The target was a putative peptidoglycan hydrolase, or possibly one domain of it, with this sequence: MTEYADLIGFPFRYGGRKLSDGFLDCYGLVIVMSERAGKKLPERSVSEDHRLVHALMMSQMNVWERAPGPAEGRIVLFKVKRVACHVGYLINEFEFIHTWEDSGGVVVERLSNWERKIEGFYEYVG

Its binding site combined loops with helical segments. The binder was an antibody Fv, with heavy-chain (HC) and light-chain (LC) variable domains, that began as: VH: EVQLVQSGAEVKKPGESLKISCKGSGYTFTDESIGWVRQMPGKGLEWMGDIEPLISYITYSEKFKVQVTISADKSISTAYLQWSSLKASDTAMYYCARDSQDDDNKYSYSMDYWGQGTLVTVSS VL: DIVMTQTPLSLSVTPGQPASISCRSSQSEPYIDSSASLHWYLQKPGQSPQLLIYKASKRFSGVPDRFSGSGSGTDFTLKISRVEAEDVGVYYCSQDGLTLTTFGQGTKVEIK

This is the structural model for those sequences.
């Protein structure tokens, strides 16, 4: 089980990609969790149009494999308007860790509360 | 049946604040976005911005970004459009619309249901 | 922002005759098919806008089959095969996908 307790409440800011930045965005948190689990994900420069950057990173890199469902260590992609690539990291088959502008920092939530927004589940294979 | 019911017409003076509302019913409010559209007298439709209520993610047209505030209270299925200081040039009809995600293309949206409009008149 | 340009801006039609409205976008949607984000709305006099055609060519619920849409890339067309009195109003194209939503300037359709 990948440790996440120390990340709860860590501040959100667009472009935050590592803990030394002092803040994380949604993909930045996924990078941190994946690194703790032994996978190094690609890191890209922050763009002011970060909504499209996240979609591009998930869909055009061809380093993601679609998975059949939720499981610990998988990435959940959400379809949120204007934020085409909102992502979270599954800590088990029912819960995920993520962060966004209004979450109050990093938070754990249940997939069932976000079910309509789920685009799919993915594993990094690159 | 999906319905969006807007607050009633407003007559205001320059410098006054205003908050108008859009209450959604007949669907799960947090499943879809709400967009705001301005129509000045005799003019076309102008998209002002939208909100995704589940996470309160708000996007503005650059034209309106500093002029209005968009918000929502998901506990009462209501979106809001707000001015801190109205100008005479804010006189217009304001529509809200449900900006619905397409069933087949998850990155495609359309405004499938519209409110009745709120006429805002700002004059001295 | 993607600018949507409609032509003509005004159209007078004899009842029963066809009408055609063009919509051109300044660029394609990045990362998705532009036709999937292209829609047509009708605003009848004194009413709110209503969705007419979505995804360039699909009729919304209750829309008569005399309305059809076509196009791809940056060029789209709305056609009314036989204009009726109830079809008067202003027609707007819009795009609404990953980029910020934009509307065309509108095309006023009248009966002469």
């Amino acid at each position: 089980m990948t440790e996440y307790a120390d990340l709860i409440g860590f501040p959100f800011r667009y472009g935050g990609r590592k803990l030394s930045d002092g803040f994380l965005d949604c993909y930045g948190l996924v990078i941190v969790m994946s690194e703790r689990a032994g996978k190094k994900l690609p890191e890209r420069s922050v763009s002011e149009d970060h909504r499209l950057v996240h979609a591009l990173m998930m869909s055009q890199m061809n380093v993601w494999e679609r998975a059949p469902g939720p499981a610990e260590g998988r990435i959940v992609l959400f379809k949120v308007k204007r934020v085409a690539c909102h992502v979270g990291y599954l800590i088990n088959e029912f819960e995920f860790i993520h962060t966004w502008e209004d979450s109050g920092g990093v938070v754990v939530e249940r997939l069932s509360n976000w079910e309509r927004k789920i685009e799919g589940f993915y594993e990094y294979v690159g | 049946e999906v319905q969006l019911v807007q607050s009633g017409a407003e007559v205001k003076k320059p410098g006054e604040s205003l908050k108008i509302s859009c209450k959604g019913s007949g669907y799960t409010f947090t499943d879809e976005s709400i967009g705001w559209v301005r129509q000045m007298p005799g003019k076309g439709l102008e998209w002002m911005g939208d909100i995704e209520p589940l996470i309160s993610y708000i996007t503005y047209s650059e034209k309106f970004k500093v002029q209005v505030t968009i918000s929502a209270d998901k506990s009462i299925s209501t979106a809001y459009l707000q001015w801190s200081s109205l100008k005479a040039s804010d006189t217009a009809m304001y529509y809200c619309a449900r900006d619905s995600q397409d069933d087949d293309n998850k990155y495609s949206y359309s405004m499938d249901y519209w409110g009745q409009g709120t006429l805002v008149t700002v004059s001295s | 922002d993607i600018v949507m340009t409609q032509t003509p801006l005004s159209l007078s039609v004899t009842p029963g005759q066809p009408a055609s409205i063009s919509c051109r976008s300044s660029q394609s949607e990045p990362y998705i098919d532009s036709s999937a984000s292209l829609h047509w709305y009708l605003q009848k006099p004194g009413q709110s806008p209503q969705l007419l055609i979505y995804k360039a060519s699909k009729r919304f619920s209750g829309v008569p089959d005399r309305f059809s849409g076509s196009g791809s890339g940056t060029d789209f067309t709305l056609k009314i095969s036989r204009v009726e009195a109830e079809d008067v109003g202003v027609y707007y194209c819009s795009q609404d996908g990953l980029t910020l939503t934009t509307f065309g300037q509108g095309t006023k359709v009248e009966i002469k």

On the target, the site included a loop running from K79 to V83, helical residues around R51 and H54, another helical stretch bearing W114, R116 and K117, and the nearby H86, W100 and D102. Binder residues carry HC or LC throughout, and unprefixed residues belong to the target. Numbering is sequential along each chain and follows no antibody scheme. Nothing here was measured: the structures were computed, and the effect of each mutation was inferred from the modelled interface. Each round altered the current lead, the best design up to that point.

Round 1 introduced LC L100S in CDR-L3, and the variant's predicted affinity for the target increased. The leucine had only grazed target R82, whereas the serine hydrogen-bonded to it through its backbone, replacing a similar bond from LC T99. The smaller side chain may have let the loop settle more comfortably against the arginine. This variant became the current lead.

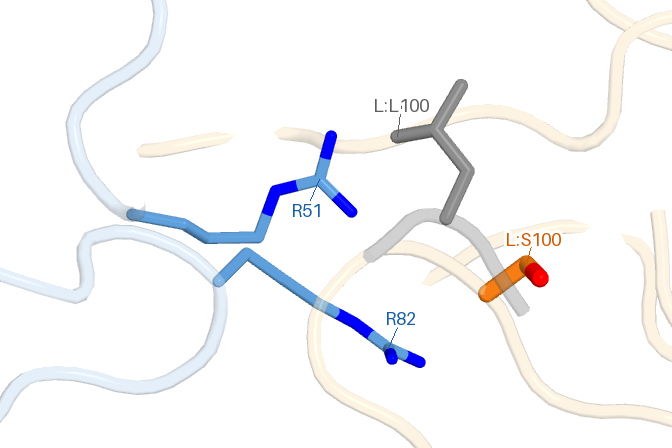
LC L100S beside target R51 and R82, with the old side chain in gray, the new one in orange and target residues in blue. In every panel, a dashed line is a polar contact in that particular model; the text goes by what most predictions agree on, which may be fewer bonds.

With HC K106P included in round 2, the binder was expected to underperform the current lead. Both residues at this CDR-H3 position rested against target K79, while LC L98 shifted from R51 to A84. These contacts did little to explain the loss, although proline may have constrained the loop unfavorably. The lysine stayed.

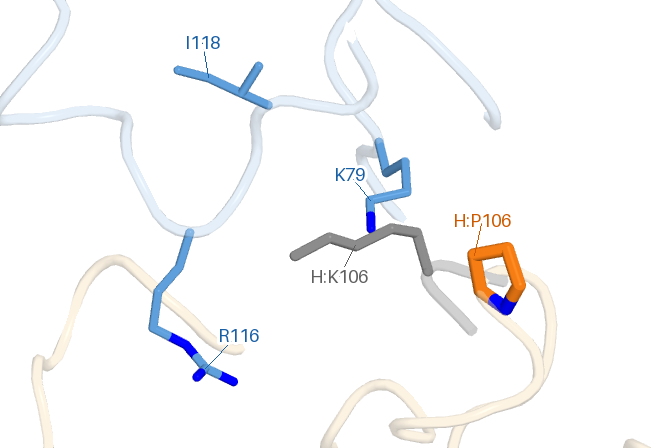
HC K106P with target K79, R116 and I118.

For predicted binding, HC Y107N in round 3 was neutral. The CDR-H3 tyrosine had lain against target H54 and K79, and the shorter asparagine only just reached K79. The ring's packing apparently added little at this stage. With no gain, the mutation was set aside.

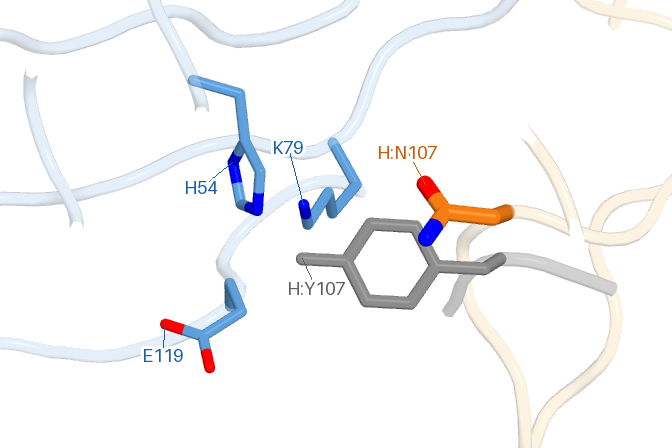
HC Y107N near target H54, K79 and E119.

Round 4's LC D96K amounted to a severe downgrade to modelled binding. This CDR-L3 aspartate had formed salt bridges with target K81 and R82. The variant could not be placed reliably on the target, so its contacts were unknown, but a lysine facing those positive charges would plausibly turn attraction into repulsion. The aspartate was retained.

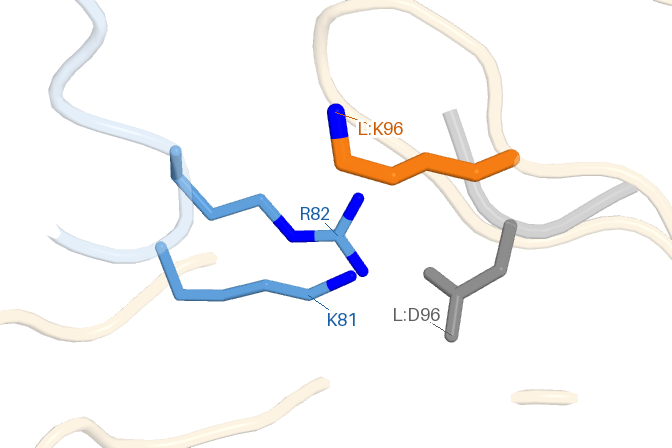
LC D96K laid onto the earlier design's pose, with target K81 and R82.

In round 5, the HC T30E variant's computed affinity decreased. The CDR-H1 threonine had merely brushed target K117. The glutamate formed a salt bridge with R116, as HC D31 now did, and HC E52 gained a hydrogen bond to the K81 backbone. However, HC E32 lost its own bridge to R116, HC D31 its backbone bond to K117, and HC L54 its packing against W114. The added acid seemed to disturb more than it contributed, and it was dropped.

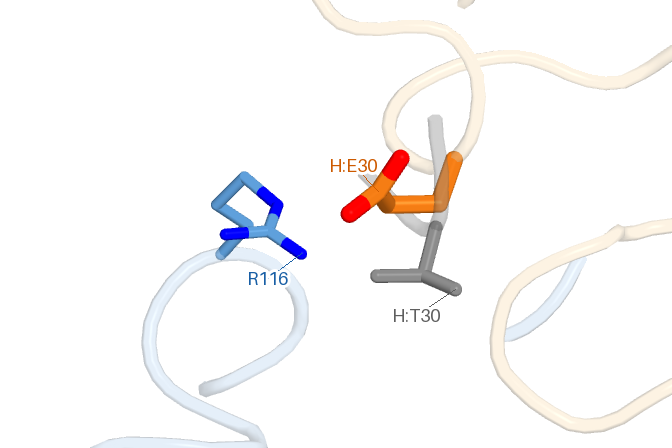
HC T30E beside target R116.

Carrying HC Q101R in round 6, the binder was predicted to track the current lead closely. The CDR-H3 glutamine had used its backbone to hydrogen-bond to target R116. The arginine bonded to that residue's backbone but also brought like charges together. HC E52 gained a bond to the K81 backbone, while HC K106 left K79 and LC L98 left R51. Gains and losses may have cancelled, and the lead was unchanged.

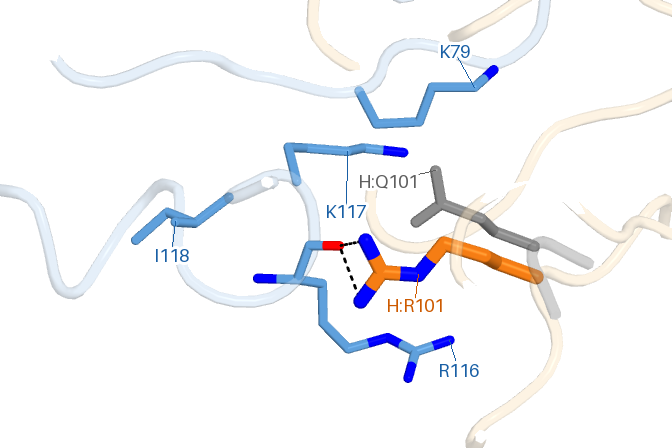
HC Q101R among target K79, R116, K117 and I118.

HC S33F, in round 7, was strongly detrimental to predicted binding. The small CDR-H1 serine had made only glancing contact with target K81, and the variant yielded no trustworthy bound arrangement. A phenyl ring probably did not fit so close to the target loop, a reminder that sparse contact need not mean spare room. The serine stayed.

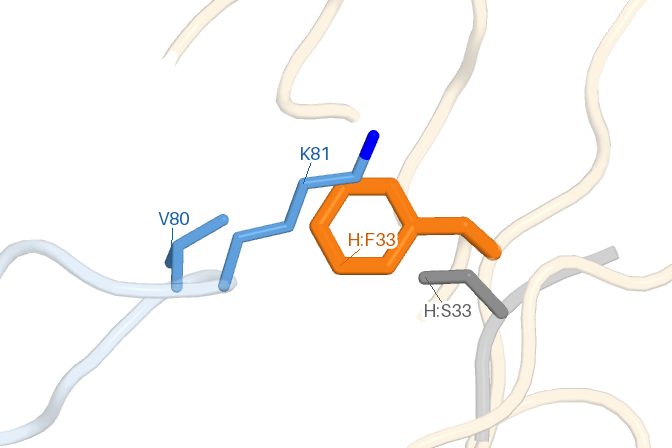
HC S33F with target V80 and K81.

Round 8's HC Y109A was a downgrade to computed binding. The CDR-H3 tyrosine had both packed against target K81 and hydrogen-bonded to its backbone. Alanine kept some packing but had no side-chain group to make the bond. Losing that bond and the broad ring surface probably accounted for the decline, and the tyrosine was kept.

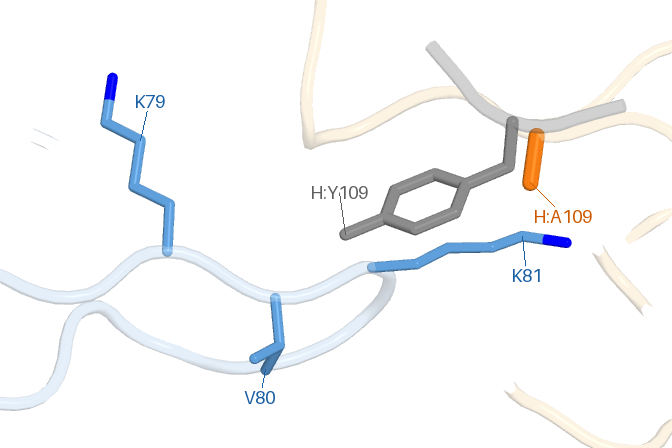
HC Y109A alongside target K79, V80 and K81.

In round 9, the LC Y31E variant's predicted affinity was maintained. The CDR-L1 tyrosine had leaned on target R51, whereas the glutamate found no lasting partner despite its complementary charge. The ring contact therefore appeared dispensable, but the mutation offered no advantage and was not adopted.

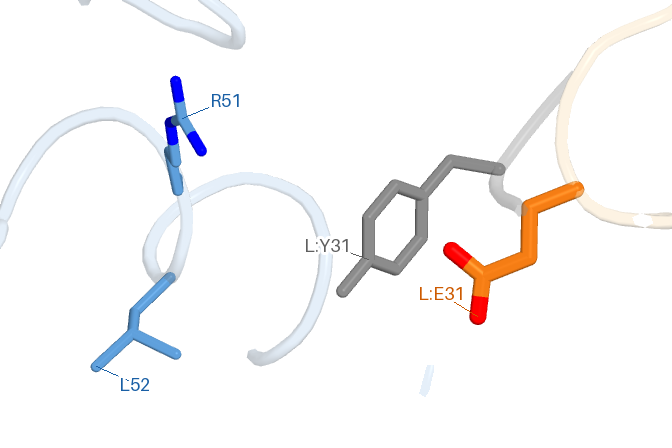
LC Y31E with target R51 and L52.

With HC Y109D in round 10, the binder was expected to fall behind the current lead. The aspartate exchanged the tyrosine's packing and its bond to the target K81 backbone for a salt bridge with that lysine. HC W47 also gained contact with R82, and HC Y57 with R51. Charge pairing apparently could not replace the tyrosine's fit, perhaps because stripping water from a carboxylate is costly. The mutation was discarded.

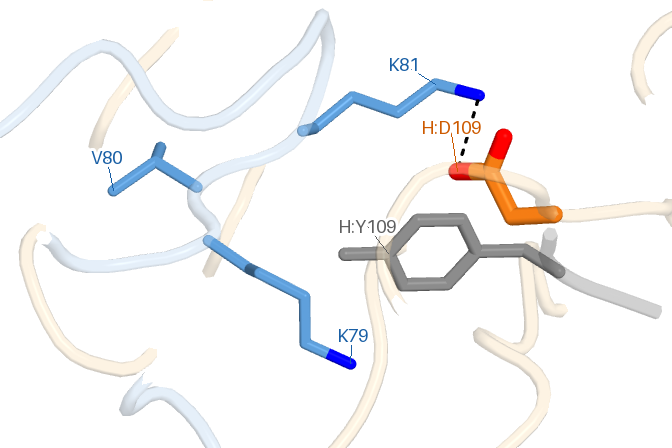
HC Y109D near target K79, V80 and K81.

For modelled binding, round 11's HC D50P was detrimental. The CDR-H2 aspartate had formed a salt bridge with target R82, while the proline only skimmed K81. New hydrogen bonds ran from HC Q101 to K79 and from the LC D96 backbone to R82, and LC L98 parted from R51. The missing bridge was the likeliest cause, though proline may also have strained the backbone. The aspartate remained.

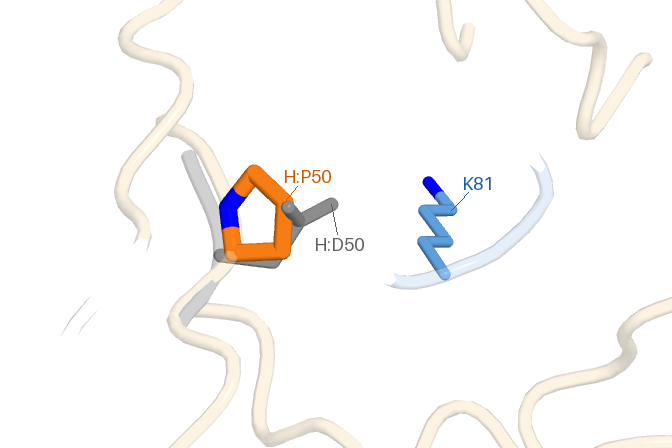
HC D50P beside target K81, with the old binder laid onto the new pose.

Round 12's HC E52D was an upgrade to predicted binding. Both acids at this CDR-H2 position packed against target V80 and formed a salt bridge with K117, so the contacts did not explain the gain. Aspartate, shorter by one methylene, may have made the same interactions while giving up less flexibility. The mutation joined LC L100S in the current lead.

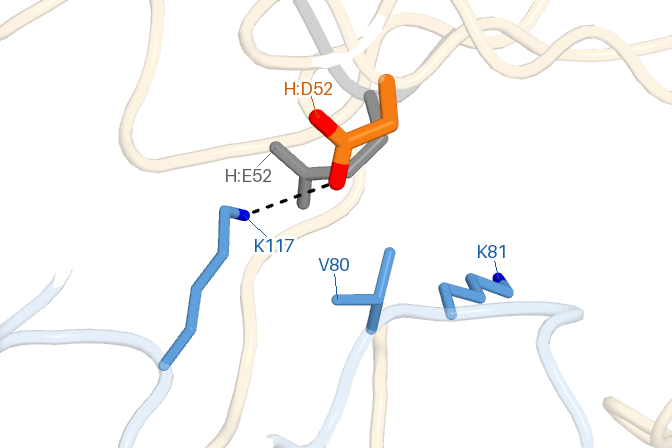
HC E52D with target V80, K81 and K117.

In round 13, the HC Y109Q variant's computed affinity fell. Glutamine still lay against target K81, but bonded to the backbone of R82 instead of that of K81. HC D50 gained packing and a salt bridge with K81, HC Y57 moved from R82 and V83 to V80, and HC T59 lost R82. Like alanine and aspartate, glutamine lacked both the ring and the bond to the K81 backbone, so either could have mattered. The tyrosine stayed.

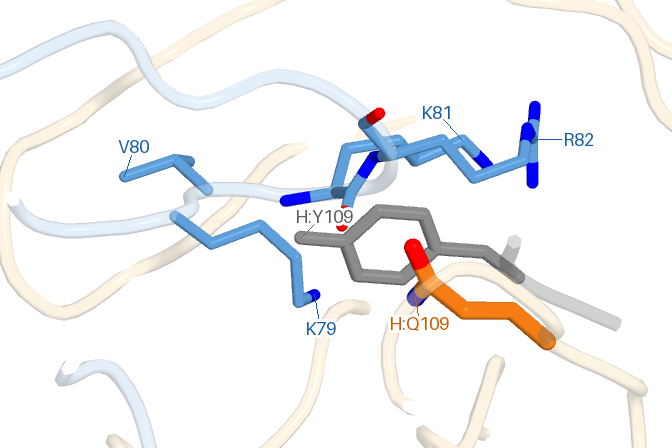
HC Y109Q alongside target K79, V80, K81 and R82.

With HC Q101P in round 14, the binder was predicted to underperform the current lead. By then the glutamine hydrogen-bonded to the backbone of target K79 and, through its own backbone, to R116. Proline held no stable contact, and the salt bridge from HC D103 to R116 vanished too. Since arginine had been tolerated earlier, proline's rigid backbone and missing amide hydrogen were plausible causes. It was rejected.

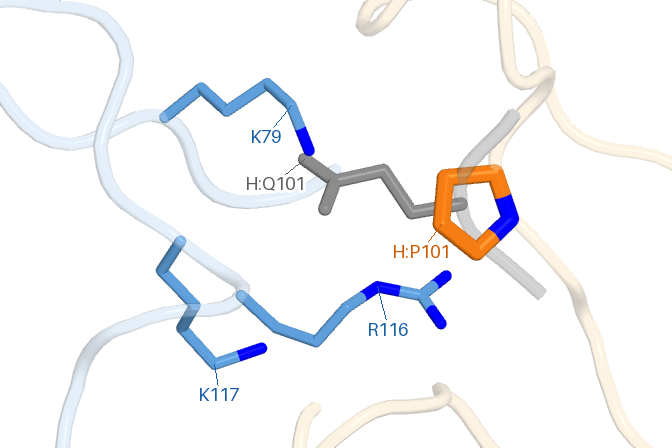
HC Q101P near target K79, R116 and K117.

For computed binding, HC I55M in round 15 was beneficial. Methionine preserved the CDR-H2 isoleucine's packing against target V80, W100 and W114 and its backbone bond to W100, and it also reached H86. Next door, HC S56 gained packing and a hydrogen bond with D102, while LC P30 met R51 and LC L98 left R82. The longer, unbranched side chain probably conformed better to this largely aromatic patch. The mutation was carried into the current lead.

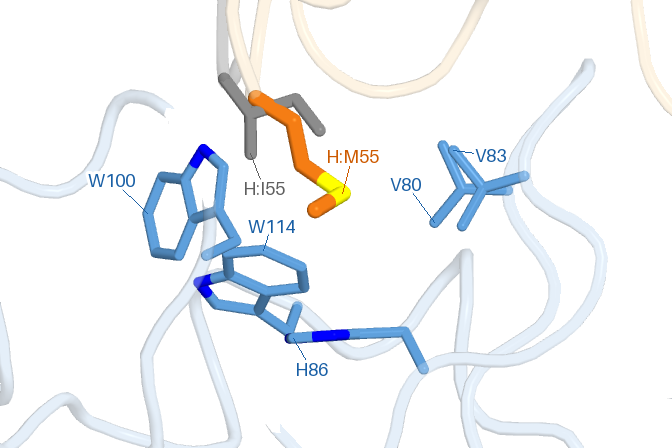
HC I55M among target V80, V83, H86, W100 and W114.

Round 16's LC Y31Q was a neutral mutation for predicted binding. The tyrosine's packing against target R51 dwindled to a faint touch, LC P30 lost R51 as well, and HC Y57 picked up target H50. Packing around R51 again seemed to count for little, and the lead stood.

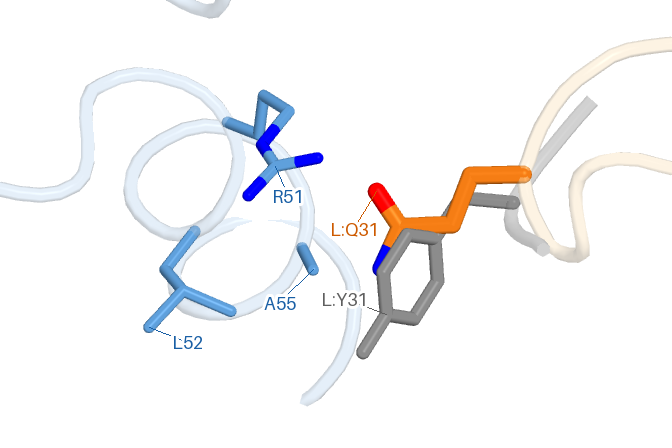
LC Y31Q with target R51, L52 and A55.

Round 17 applied LC Y31E to the updated lead, and modelled affinity was maintained. As before, the glutamate gave up the tyrosine's contact with target R51 without finding a steady replacement, and this time LC P30 also disengaged from R51. The position's tolerance thus survived the changes in CDR-H2. The mutation was not kept.

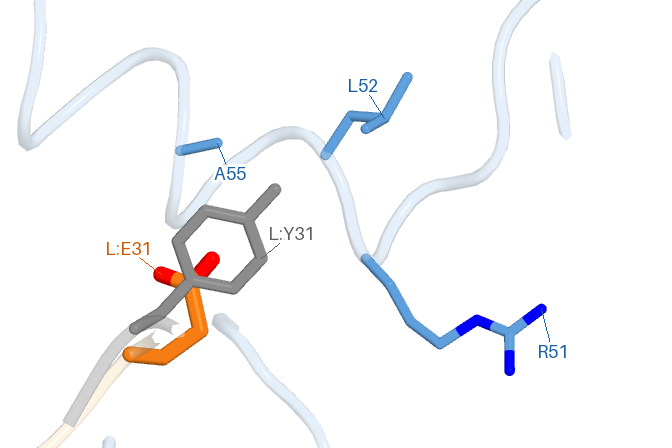
LC Y31E near target R51, L52 and A55.

The best design overall combined HC E52D/I55M with LC L100S. It was predicted to bind far better than the starting Fv, although its modelled interface was only moderately confident. Its sequence was: VH: EVQLVQSGAEVKKPGESLKISCKGSGYTFTDESIGWVRQMPGKGLEWMGDIDPLMSYITYSEKFKVQVTISADKSISTAYLQWSSLKASDTAMYYCARDSQDDDNKYSYSMDYWGQGTLVTVSS VL: DIVMTQTPLSLSVTPGQPASISCRSSQSEPYIDSSASLHWYLQKPGQSPQLLIYKASKRFSGVPDRFSGSGSGTDFTLKISRVEAEDVGVYYCSQDGLTSTTFGQGTKVEIK

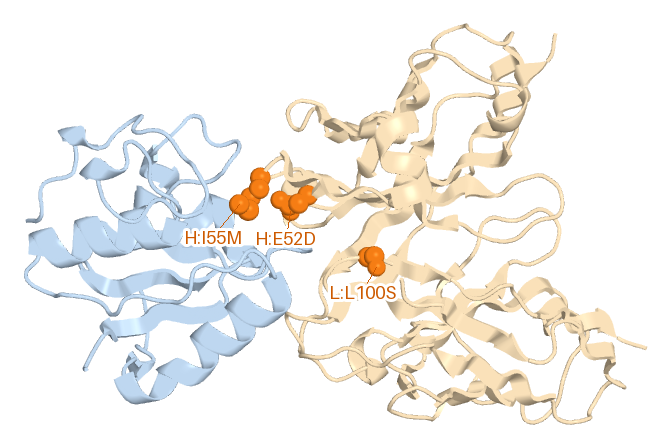
The whole final complex, with the target in pale blue, the binder in pale orange and the side chains of HC E52D/I55M and LC L100S as orange spheres.

The predictions favored a binder that met this target's positive charges with precisely placed acids. LC D96 and HC D50 engaged the K81 and R82 segment, and replacing either was costly, while aspartate was preferred to glutamate at HC 52, opposite K117. HC D99 also paired with K81, and HC E32 and HC D103 with R116, though these were never varied. Close fit mattered alongside charge. The models preferred tyrosine at HC 109 against K81, small serines at HC 33 and LC 100 beside the same loop, and a flexible, hydrophobic methionine at HC 55 on the patch formed by V80, H86, W100 and W114.

The predictions argued most strongly against a positive charge at LC 96 and a bulky ring at HC 33, and also against proline at HC 50, HC 101 or HC 106. Extra acids at HC 30 and HC 109 lowered predicted binding even though they formed salt bridges. LC 31 and HC 107 tolerated the polar replacements tried, without benefit. The mutations that improved modelled binding were modest changes of size and shape that left the existing charge pairs intact.